# Mutating a minibinder against ZapB

The target is cell division protein ZapB from Capnocytophaga.

Target sequence: MEEWIQKIELLLPQVQLYVRSLEEKNSMLLGQVEALTHMLDKAQSEKQAYEQKYEALKVTQALLGSDEKRTEAKLKINSLIREIEQCIVQLSQDK

Starting binder: DSDDDAKDKEKKKEIFMELLEIFEDLRKEFRKLLKKKKKKNSMSSDEQKEYSDQRSKFAIAKAAMDALEEDIDD

Folding the sequences together gives this model.
């Protein structure tokens, strides 16, 4: 019985070092998860910014002279924009 | 080449027609949301997310249209 207790006492420092090693590894892995999460958020934000620039550039490349269909499309589009803005105003109001 | 100029002009028409379709679809979706809000007198969490998504699409489409307007208004 006392020999059994002495064996446990000799093992205790080794168990403590092992637990401390696991705690250090866990802390390191949590840091890696945080860093990867931040990188993912940044990449998603950059992707959205590039998508917005691509759509604007695509439309800008249509700056070749004026013709009747282009003018009619612009007039119709401006009318649609106005209608959408009116809907947004009503959706913002609490009635 | 003069053929390249004609191709660029045709692309410009297609982009305006695509913008027209985008704004028509946006009008339809905003009207749908407005009809639902008037019927229920409120918007659910899912409907508010849809509204925010459609607002973002509208902002992108308007930015694209603003980029084209510099040519037409002069």
């Amino acid at each position: 019985m006392e020999e059994w207790i002495q064996k446990i006492e000799l093992l205790l420092p080794q168990v403590q070092l092992y637990v401390r090693s696991l705690e250090e590894k866990n802390s390191m892995l949590l840091g890696q998860v945080e860093a990867l999460t931040h990188m993912l958020d940044k990449a998603q934000s950059e992707k959205q910014a590039y998508e917005q620039k691509y759509e604007a550039l695509k439309v800008t490349q249509a700056l070749l002279g004026s013709d009747e269909k282009r003018t009619e499309a612009k007039l119709k589009i401006n009318s649609l924009i106005r209608e959408i803005e009116q809907c947004i105003v009503q959706l913002s109001q609490d009635k | 080449d003069s053929d390249d100029d004609a191709k660029d002009k045709e692309k410009k028409k297609e982009i305006f027609m695509e913008l027209l379709e985008i704004f028509e679809d946006l009008r339809k979706e905003f009207r749908k949301l407005l009809k639902k809000k008037k019927k229920k007198n409120s918007m659910s969490s899912d409907e508010q997310k849809e509204y925010s998504d459609q607002r973002s699409k509208f902002a992108i489409a308007k930015a694209a249209m603003d980029a084209l307007e510099e040519d037409i208004d002069d």

Every structure here, and every gain, loss or tie, is a computational estimate rather than a measurement.

Variant 1. Binder glutamate 24 goes to methionine and tyrosine 51 to phenylalanine. Glu24 rests against target Leu80, and Tyr51 against target Ile88 and Leu91. Scored against the target, the variant shows a predicted gain in affinity and becomes the working design. The pose shifts: Met24 lies along target Gln52, Glu55 and Ala56, and the binder's first helix picks up target Leu57 and Thr60. Phe51 keeps the tyrosine's partners. Both mutations remove polar groups beside hydrophobic surface, so either could contribute.

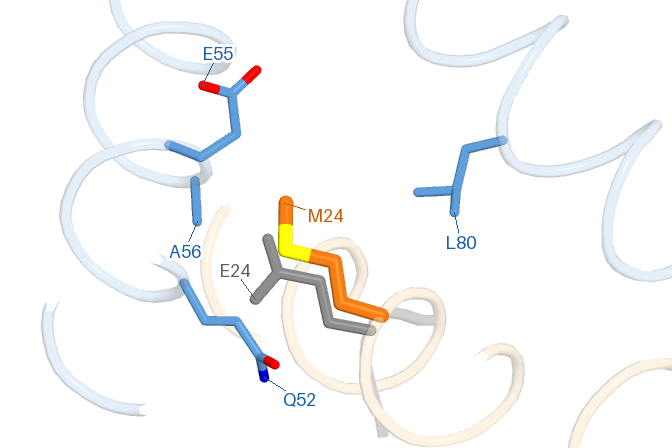
Glutamate 24 to methionine, with the old binder overlaid on the new pose: old side chain gray, new orange, and target Gln52, Glu55, Ala56 and Leu80 blue. Each close-up shows one of several predicted models, with close polar atoms joined by dashes; the text counts only contacts that most of the models share.

Variant 2. Binder glutamate 21 goes to glutamine and arginine 31 to alanine. Glu21 has a backbone hydrogen bond with target Gln52, and Arg31 a salt bridge with target Glu83. When these mutations are applied, binding should weaken. Gln21 only grazes Gln52, and Ala31 has no lasting partner. The lost charge pair is a plausible cause, though the binder also loses contacts with target Thr60 and Leu64.

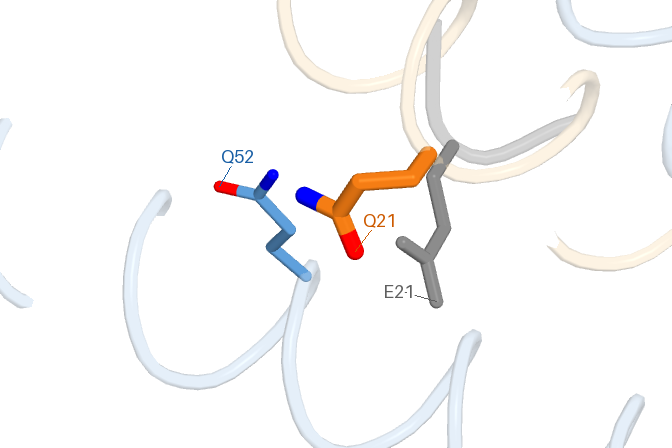
Glutamate 21 to glutamine near target Gln52, with the old binder overlaid on the new pose.

Variant 3. Binder methionine 17 goes to glutamine and methionine 24 to aspartate. Met17 touches target Leu57 and Thr60, while Met24 covers target Gln52, Glu55 and Ala56. Put simply, the binder is predicted to stick less tightly. The pose moves, Gln17 loses steady contact, and Asp24 just brushes target Leu80. Polar replacements probably cannot supply the nonpolar surface that the methionines offer this stretch of helix.

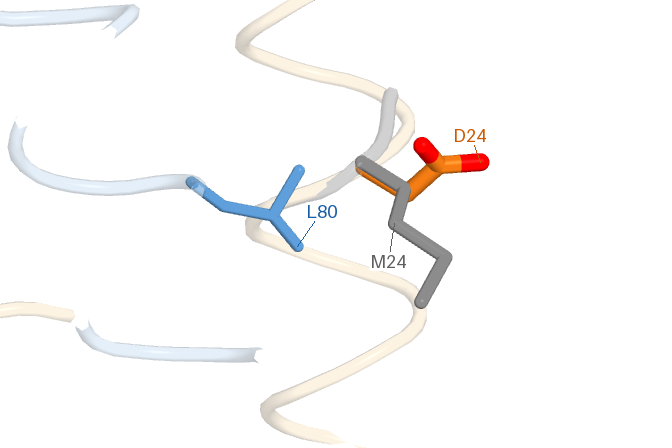
Methionine 24 to aspartate near target Leu80, with the old binder overlaid on the new pose.

Variant 4. Binder lysine 37 goes to phenylalanine and methionine 43 to isoleucine. Lys37 leans on target Leu91 and hydrogen-bonds to the backbone of Gln90, Leu91 and Gln93; Met43, in the binder's loop, skims Leu91. Annotation for the pair: predicted affinity-neutral, so the working design stands. Phe37 keeps Leu91 without the hydrogen bonds, and Ile43 makes no stable contact. Those bonds, probably exposed to water, may be worth little.

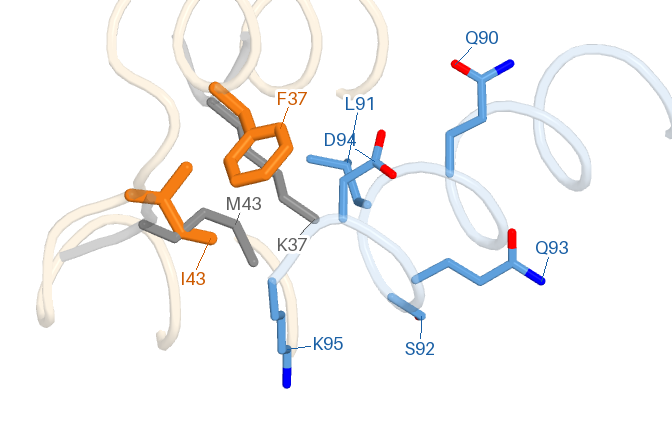
Lysine 37 to phenylalanine and methionine 43 to isoleucine, with target Gln90 through Lys95.

Variant 5. Binder phenylalanine 58 goes to lysine and lysine 62 to tyrosine. Phe58 spans target Ile81, Ile84, Glu85 and Ile88, and Lys62 touches Ile81. The model suggests that this leaves affinity lower. Tyr62 retains Ile81, but Lys58 hardly reaches Ile84 and Ile88. A charged side chain is likely a poor cover for these isoleucines.

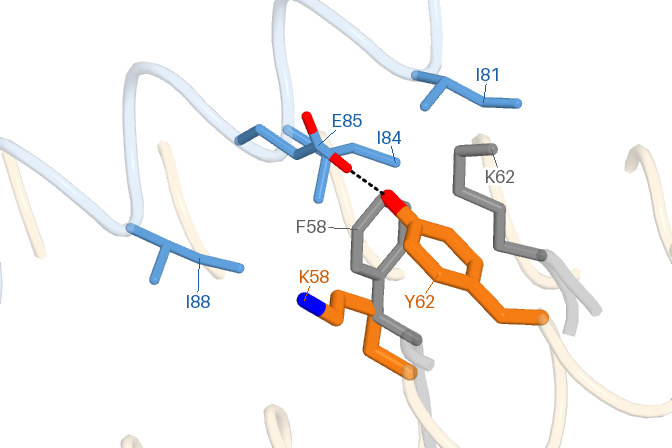
Phenylalanine 58 to lysine and lysine 62 to tyrosine, with target Ile81, Ile84, Glu85 and Ile88.

Variant 6. Binder lysine 38 goes to serine and phenylalanine 58 to tryptophan. Lys38 grazes target Gln90, and Phe58 sits on the target's isoleucine patch. My read of the prediction: probably no real difference. Ser38 has no steady partner, while Trp58 still covers target Ile81, Ile84 and Ile88. The patch appears to accept a larger ring without rewarding it.

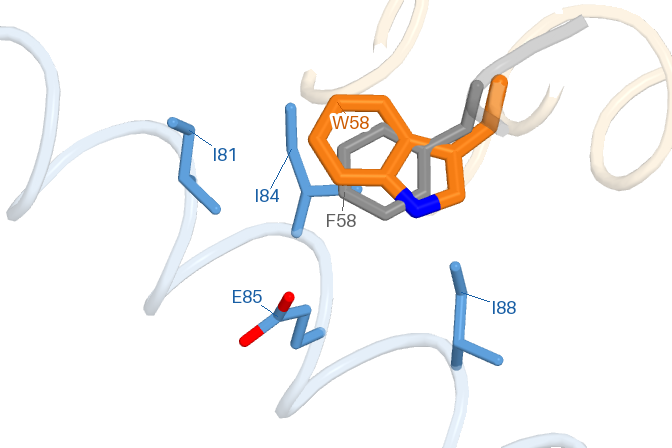
Phenylalanine 58 to tryptophan, with target Ile81, Ile84, Glu85 and Ile88.

Variant 7. Binder methionine 24 goes to aspartate and arginine 31 to asparagine. Met24 lies along target Gln52, Glu55 and Ala56, and Arg31 pairs with target Glu83. Scored against the target, this variant shows a large predicted loss in affinity. Asp24 makes only glancing contact with target Leu80, and Asn31 reduces the salt bridge to a hydrogen bond. Losing nonpolar bulk and a charge pair together may explain the size of the drop.

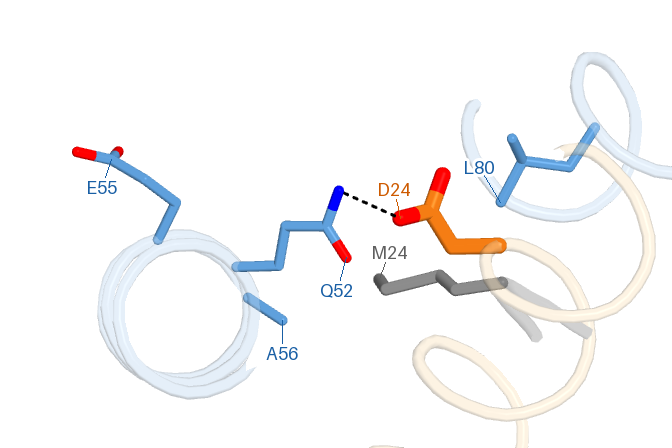
Methionine 24 to aspartate, with target Gln52, Glu55, Ala56 and Leu80.

Variant 8. Binder lysine 13 goes to glutamine and isoleucine 72 to tryptophan. Lys13 touches target Thr60 and Leu64, and Ile72 touches target Arg70. With both applied, binding should persist about unchanged. Gln13 keeps the same partners, suggesting that the lysine's carbon chain matters more than its charge. Trp72 trades Arg70 for target Leu63 and Leu64.

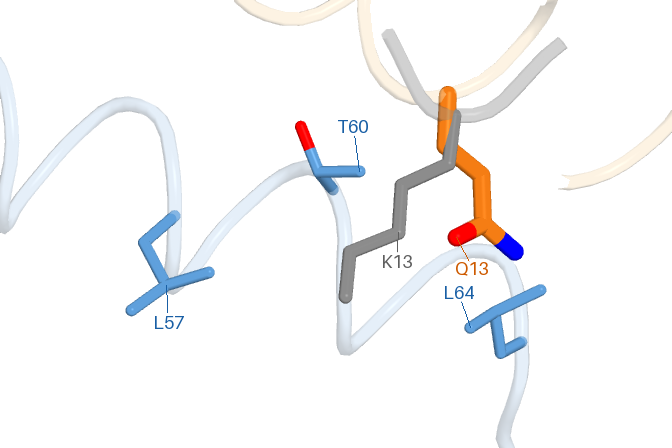
Lysine 13 to glutamine, with target Leu57, Thr60 and Leu64.

Variant 9. Binder lysine 37 goes to glutamine and aspartate 73 to leucine. Lys37 hydrogen-bonds to the target backbone around Leu91, and Asp73 forms a salt bridge with target Lys74. Put simply, the binder is expected to stick much as before. Gln37 rests on Leu91 and Leu73 on Lys74. Nonpolar contact may offset the lost polar interactions, or these may contribute little.

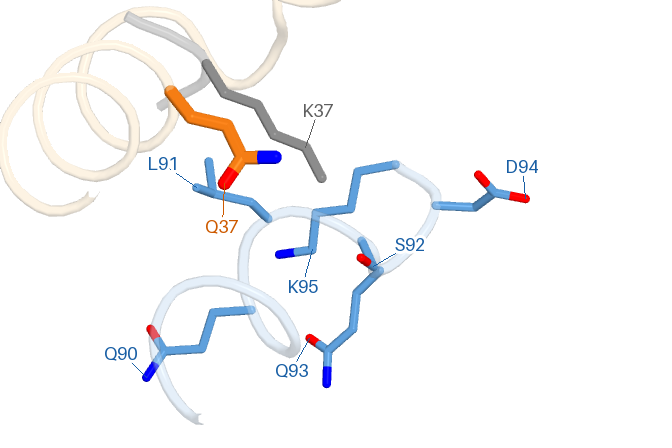
Lysine 37 to glutamine, with target Gln90 through Lys95.

Variant 10. Binder phenylalanine 23 goes to tyrosine and phenylalanine 58 to valine. Phe23 meets target Leu80, Ile81 and Ile84; Phe58 shares the latter two and also reaches Glu85 and Ile88. Annotation for the pair: predicted affinity-reducing. Tyr23 keeps its partners, whereas Val58 retains only Ile84. A hydroxyl among hydrophobic residues could be costly, as could the short, helix-disfavoring valine.

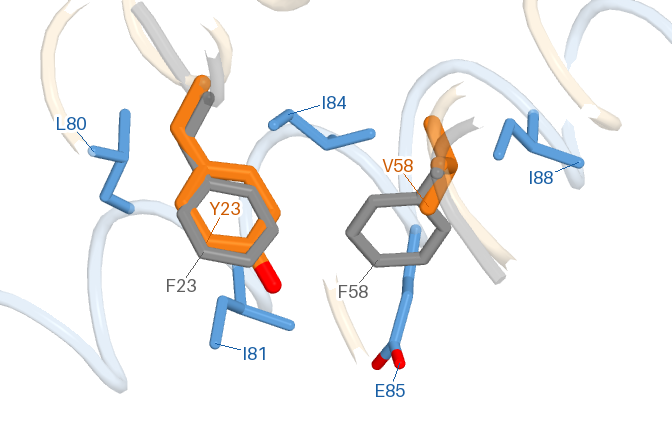
Phenylalanine 23 to tyrosine and phenylalanine 58 to valine, with target Leu80, Ile81, Ile84, Glu85 and Ile88.

Variant 11. Binder lysine 37 goes to arginine and isoleucine 72 to valine. Lys37 bonds to the backbone of target Gln90, Leu91 and Gln93, and Ile72 touches target Arg70. It would seem that computed affinity stays where it was. Arg37 reproduces the lysine's interactions, as a similar long cation might. Val72 loses steady contact, hinting that this position bears little load.

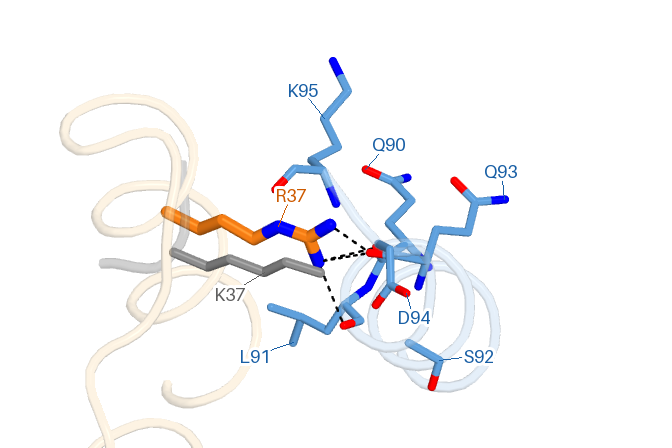
Lysine 37 to arginine, with target Gln90 through Lys95.

Variant 12. Binder methionine 24 goes to alanine and lysine 38 to isoleucine. Met24 covers target Gln52, Glu55 and Ala56, while Lys38 skims target Gln90. My read of the prediction: probably a loss in affinity. Ala24 scarcely reaches target Leu80, Ile38 has no lasting partner, and binder Glu21 and Asp25 lose their hydrogen bonds to Gln52. Since position 38 tolerated serine, the likelier cause is at 24, which seems to need length as well as nonpolar character.

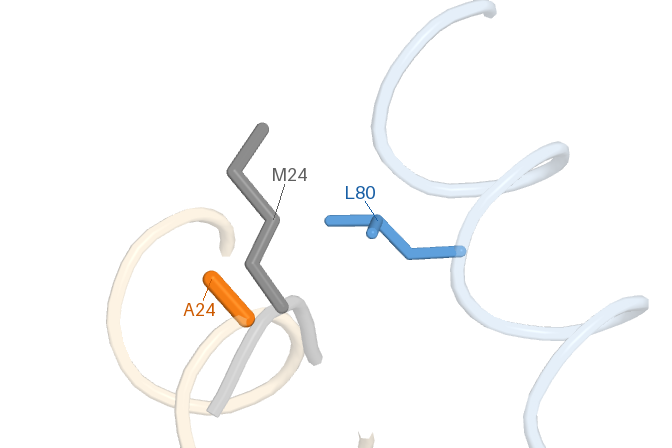
Methionine 24 to alanine near target Leu80, with the old binder overlaid on the new pose.

Variant 13. Binder phenylalanine 23 goes to leucine and lysine 37 to glutamine. Phe23 sits against target Leu80, Ile81 and Ile84, and Lys37 against Leu91 and the nearby backbone. Scored against the target, the variant shows a predicted gain in affinity, and both mutations enter the working design. Leu23 keeps Leu80 and Ile84. Gln37 hydrogen-bonds to the Leu91 backbone and touches target Leu91 and Asp94. Gln37 also appeared in the neutral variant 9, so a better fit of leucine is a reasonable guess, though neither mutation is tested alone.

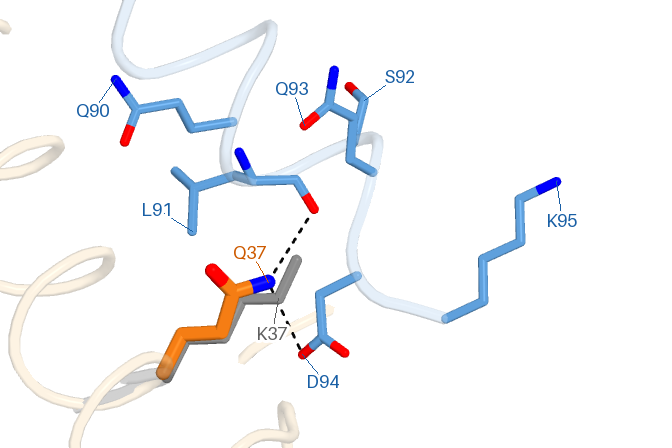
Lysine 37 to glutamine, with target Gln90 through Lys95.

Variant 14. Binder lysine 38 goes to tyrosine and phenylalanine 58 to leucine. Lys38 brushes target Gln90, and Phe58 spans target Ile81, Ile84, Glu85 and Ile88. With these applied, binding should stay about the same. Tyr38 finds no stable partner. Leu58 holds only Ile84, as valine did, so its contacts do not explain why it is tolerated. Binder Leu23 now reaches Ile81 and may compensate.

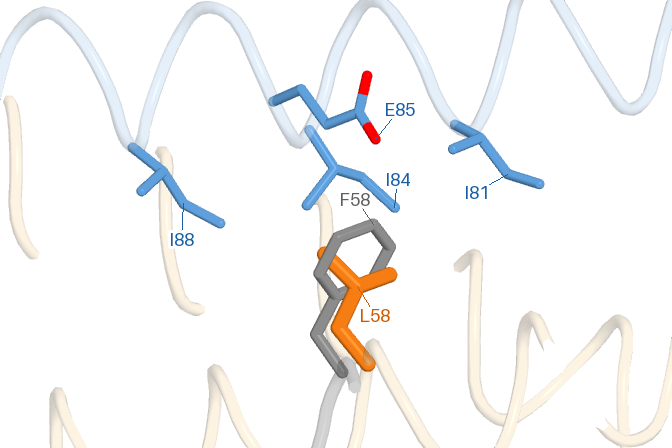
Phenylalanine 58 to leucine, with target Ile81, Ile84, Glu85 and Ile88.

Variant 15. Binder serine 42 goes to lysine and isoleucine 72 to phenylalanine. Ser42, in the loop, has no steady contact; Ile72 touches target Leu63, Leu64 and Arg70 in the working design. Put simply, the binder is predicted to stick about as tightly as before. Lys42 grazes target Asp94, and Phe72 keeps only Leu64. Position 72 again appears permissive.

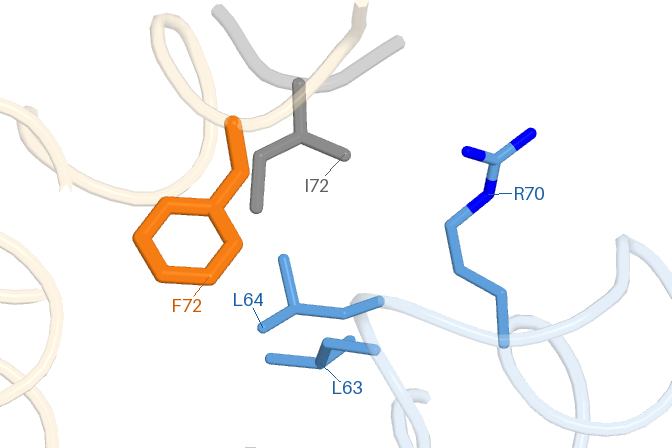
Isoleucine 72 to phenylalanine, with target Leu63, Leu64 and Arg70.

Variant 16. Binder phenylalanine 16 goes to isoleucine and serine 42 to arginine. Phe16 rests on target Thr60 and Leu63, while Ser42 has no lasting partner. Annotation for the pair: predicted affinity-enhancing, and both are carried forward. Ile16 keeps those contacts and adds target Leu64, so the branched side chain may nest better among the leucines. Arg42 makes no steady contact, although a longer-range charge effect remains possible.

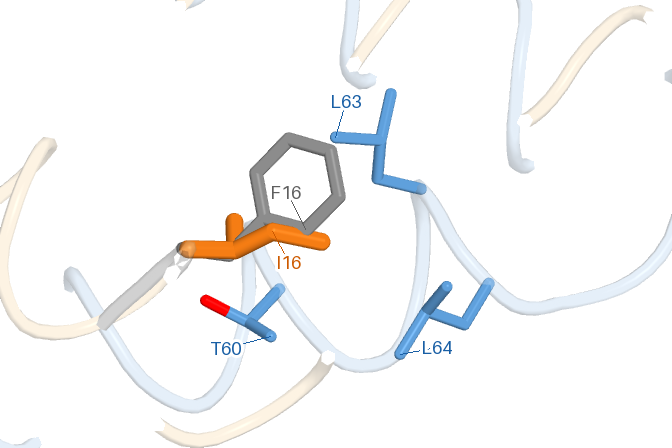
Phenylalanine 16 to isoleucine, with target Thr60, Leu63 and Leu64.

Variant 16 is the best design overall, predicted to bind far better than the start and with a confidently modelled interface. It carries Ile16, Leu23, Met24, Gln37, Arg42 and Phe51.

Final binder: DSDDDAKDKEKKKEIIMELLEILMDLRKEFRKLLKKQKKKNRMSSDEQKEFSDQRSKFAIAKAAMDALEEDIDD

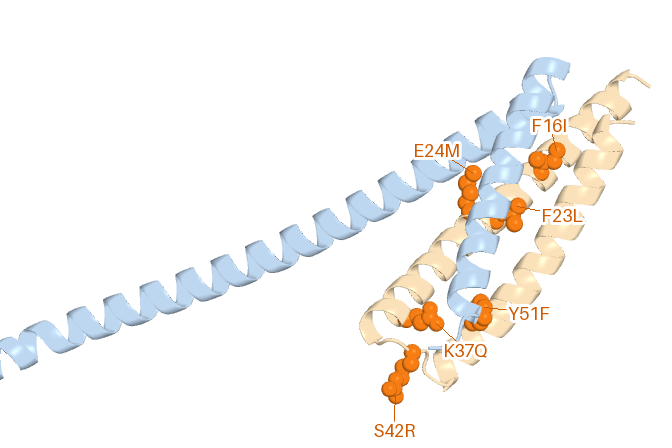
The final complex, with the target pale blue, the binder pale orange and side chains that differ from the start as orange spheres.

The predictions favor nonpolar cover along two helical stretches of ZapB. The first, from target Gln52 to Leu64, suits a long, uncharged side chain at binder position 24, alongside Met17 and an aliphatic Ile16. The second, formed by target Leu80, Ile81, Ile84, Ile88 and Leu91, suits leucine at binder position 23, phenylalanine at 51, and phenylalanine, tryptophan or leucine at 58. Binder Phe30 and Leu34 also line it but are never varied. Beside it, binder Arg27 and Arg31 pair with target Glu83, and both variants that replace Arg31 fare worse.

Binder positions 37, 38 and 72 accept varied side chains. The predictions disfavor variants with aspartate or alanine at 24, glutamine at 17, tyrosine at 23, and lysine or valine at 58. Because every mutation comes with a partner, these preferences are inferences, and the firmest is to keep methionine at 24.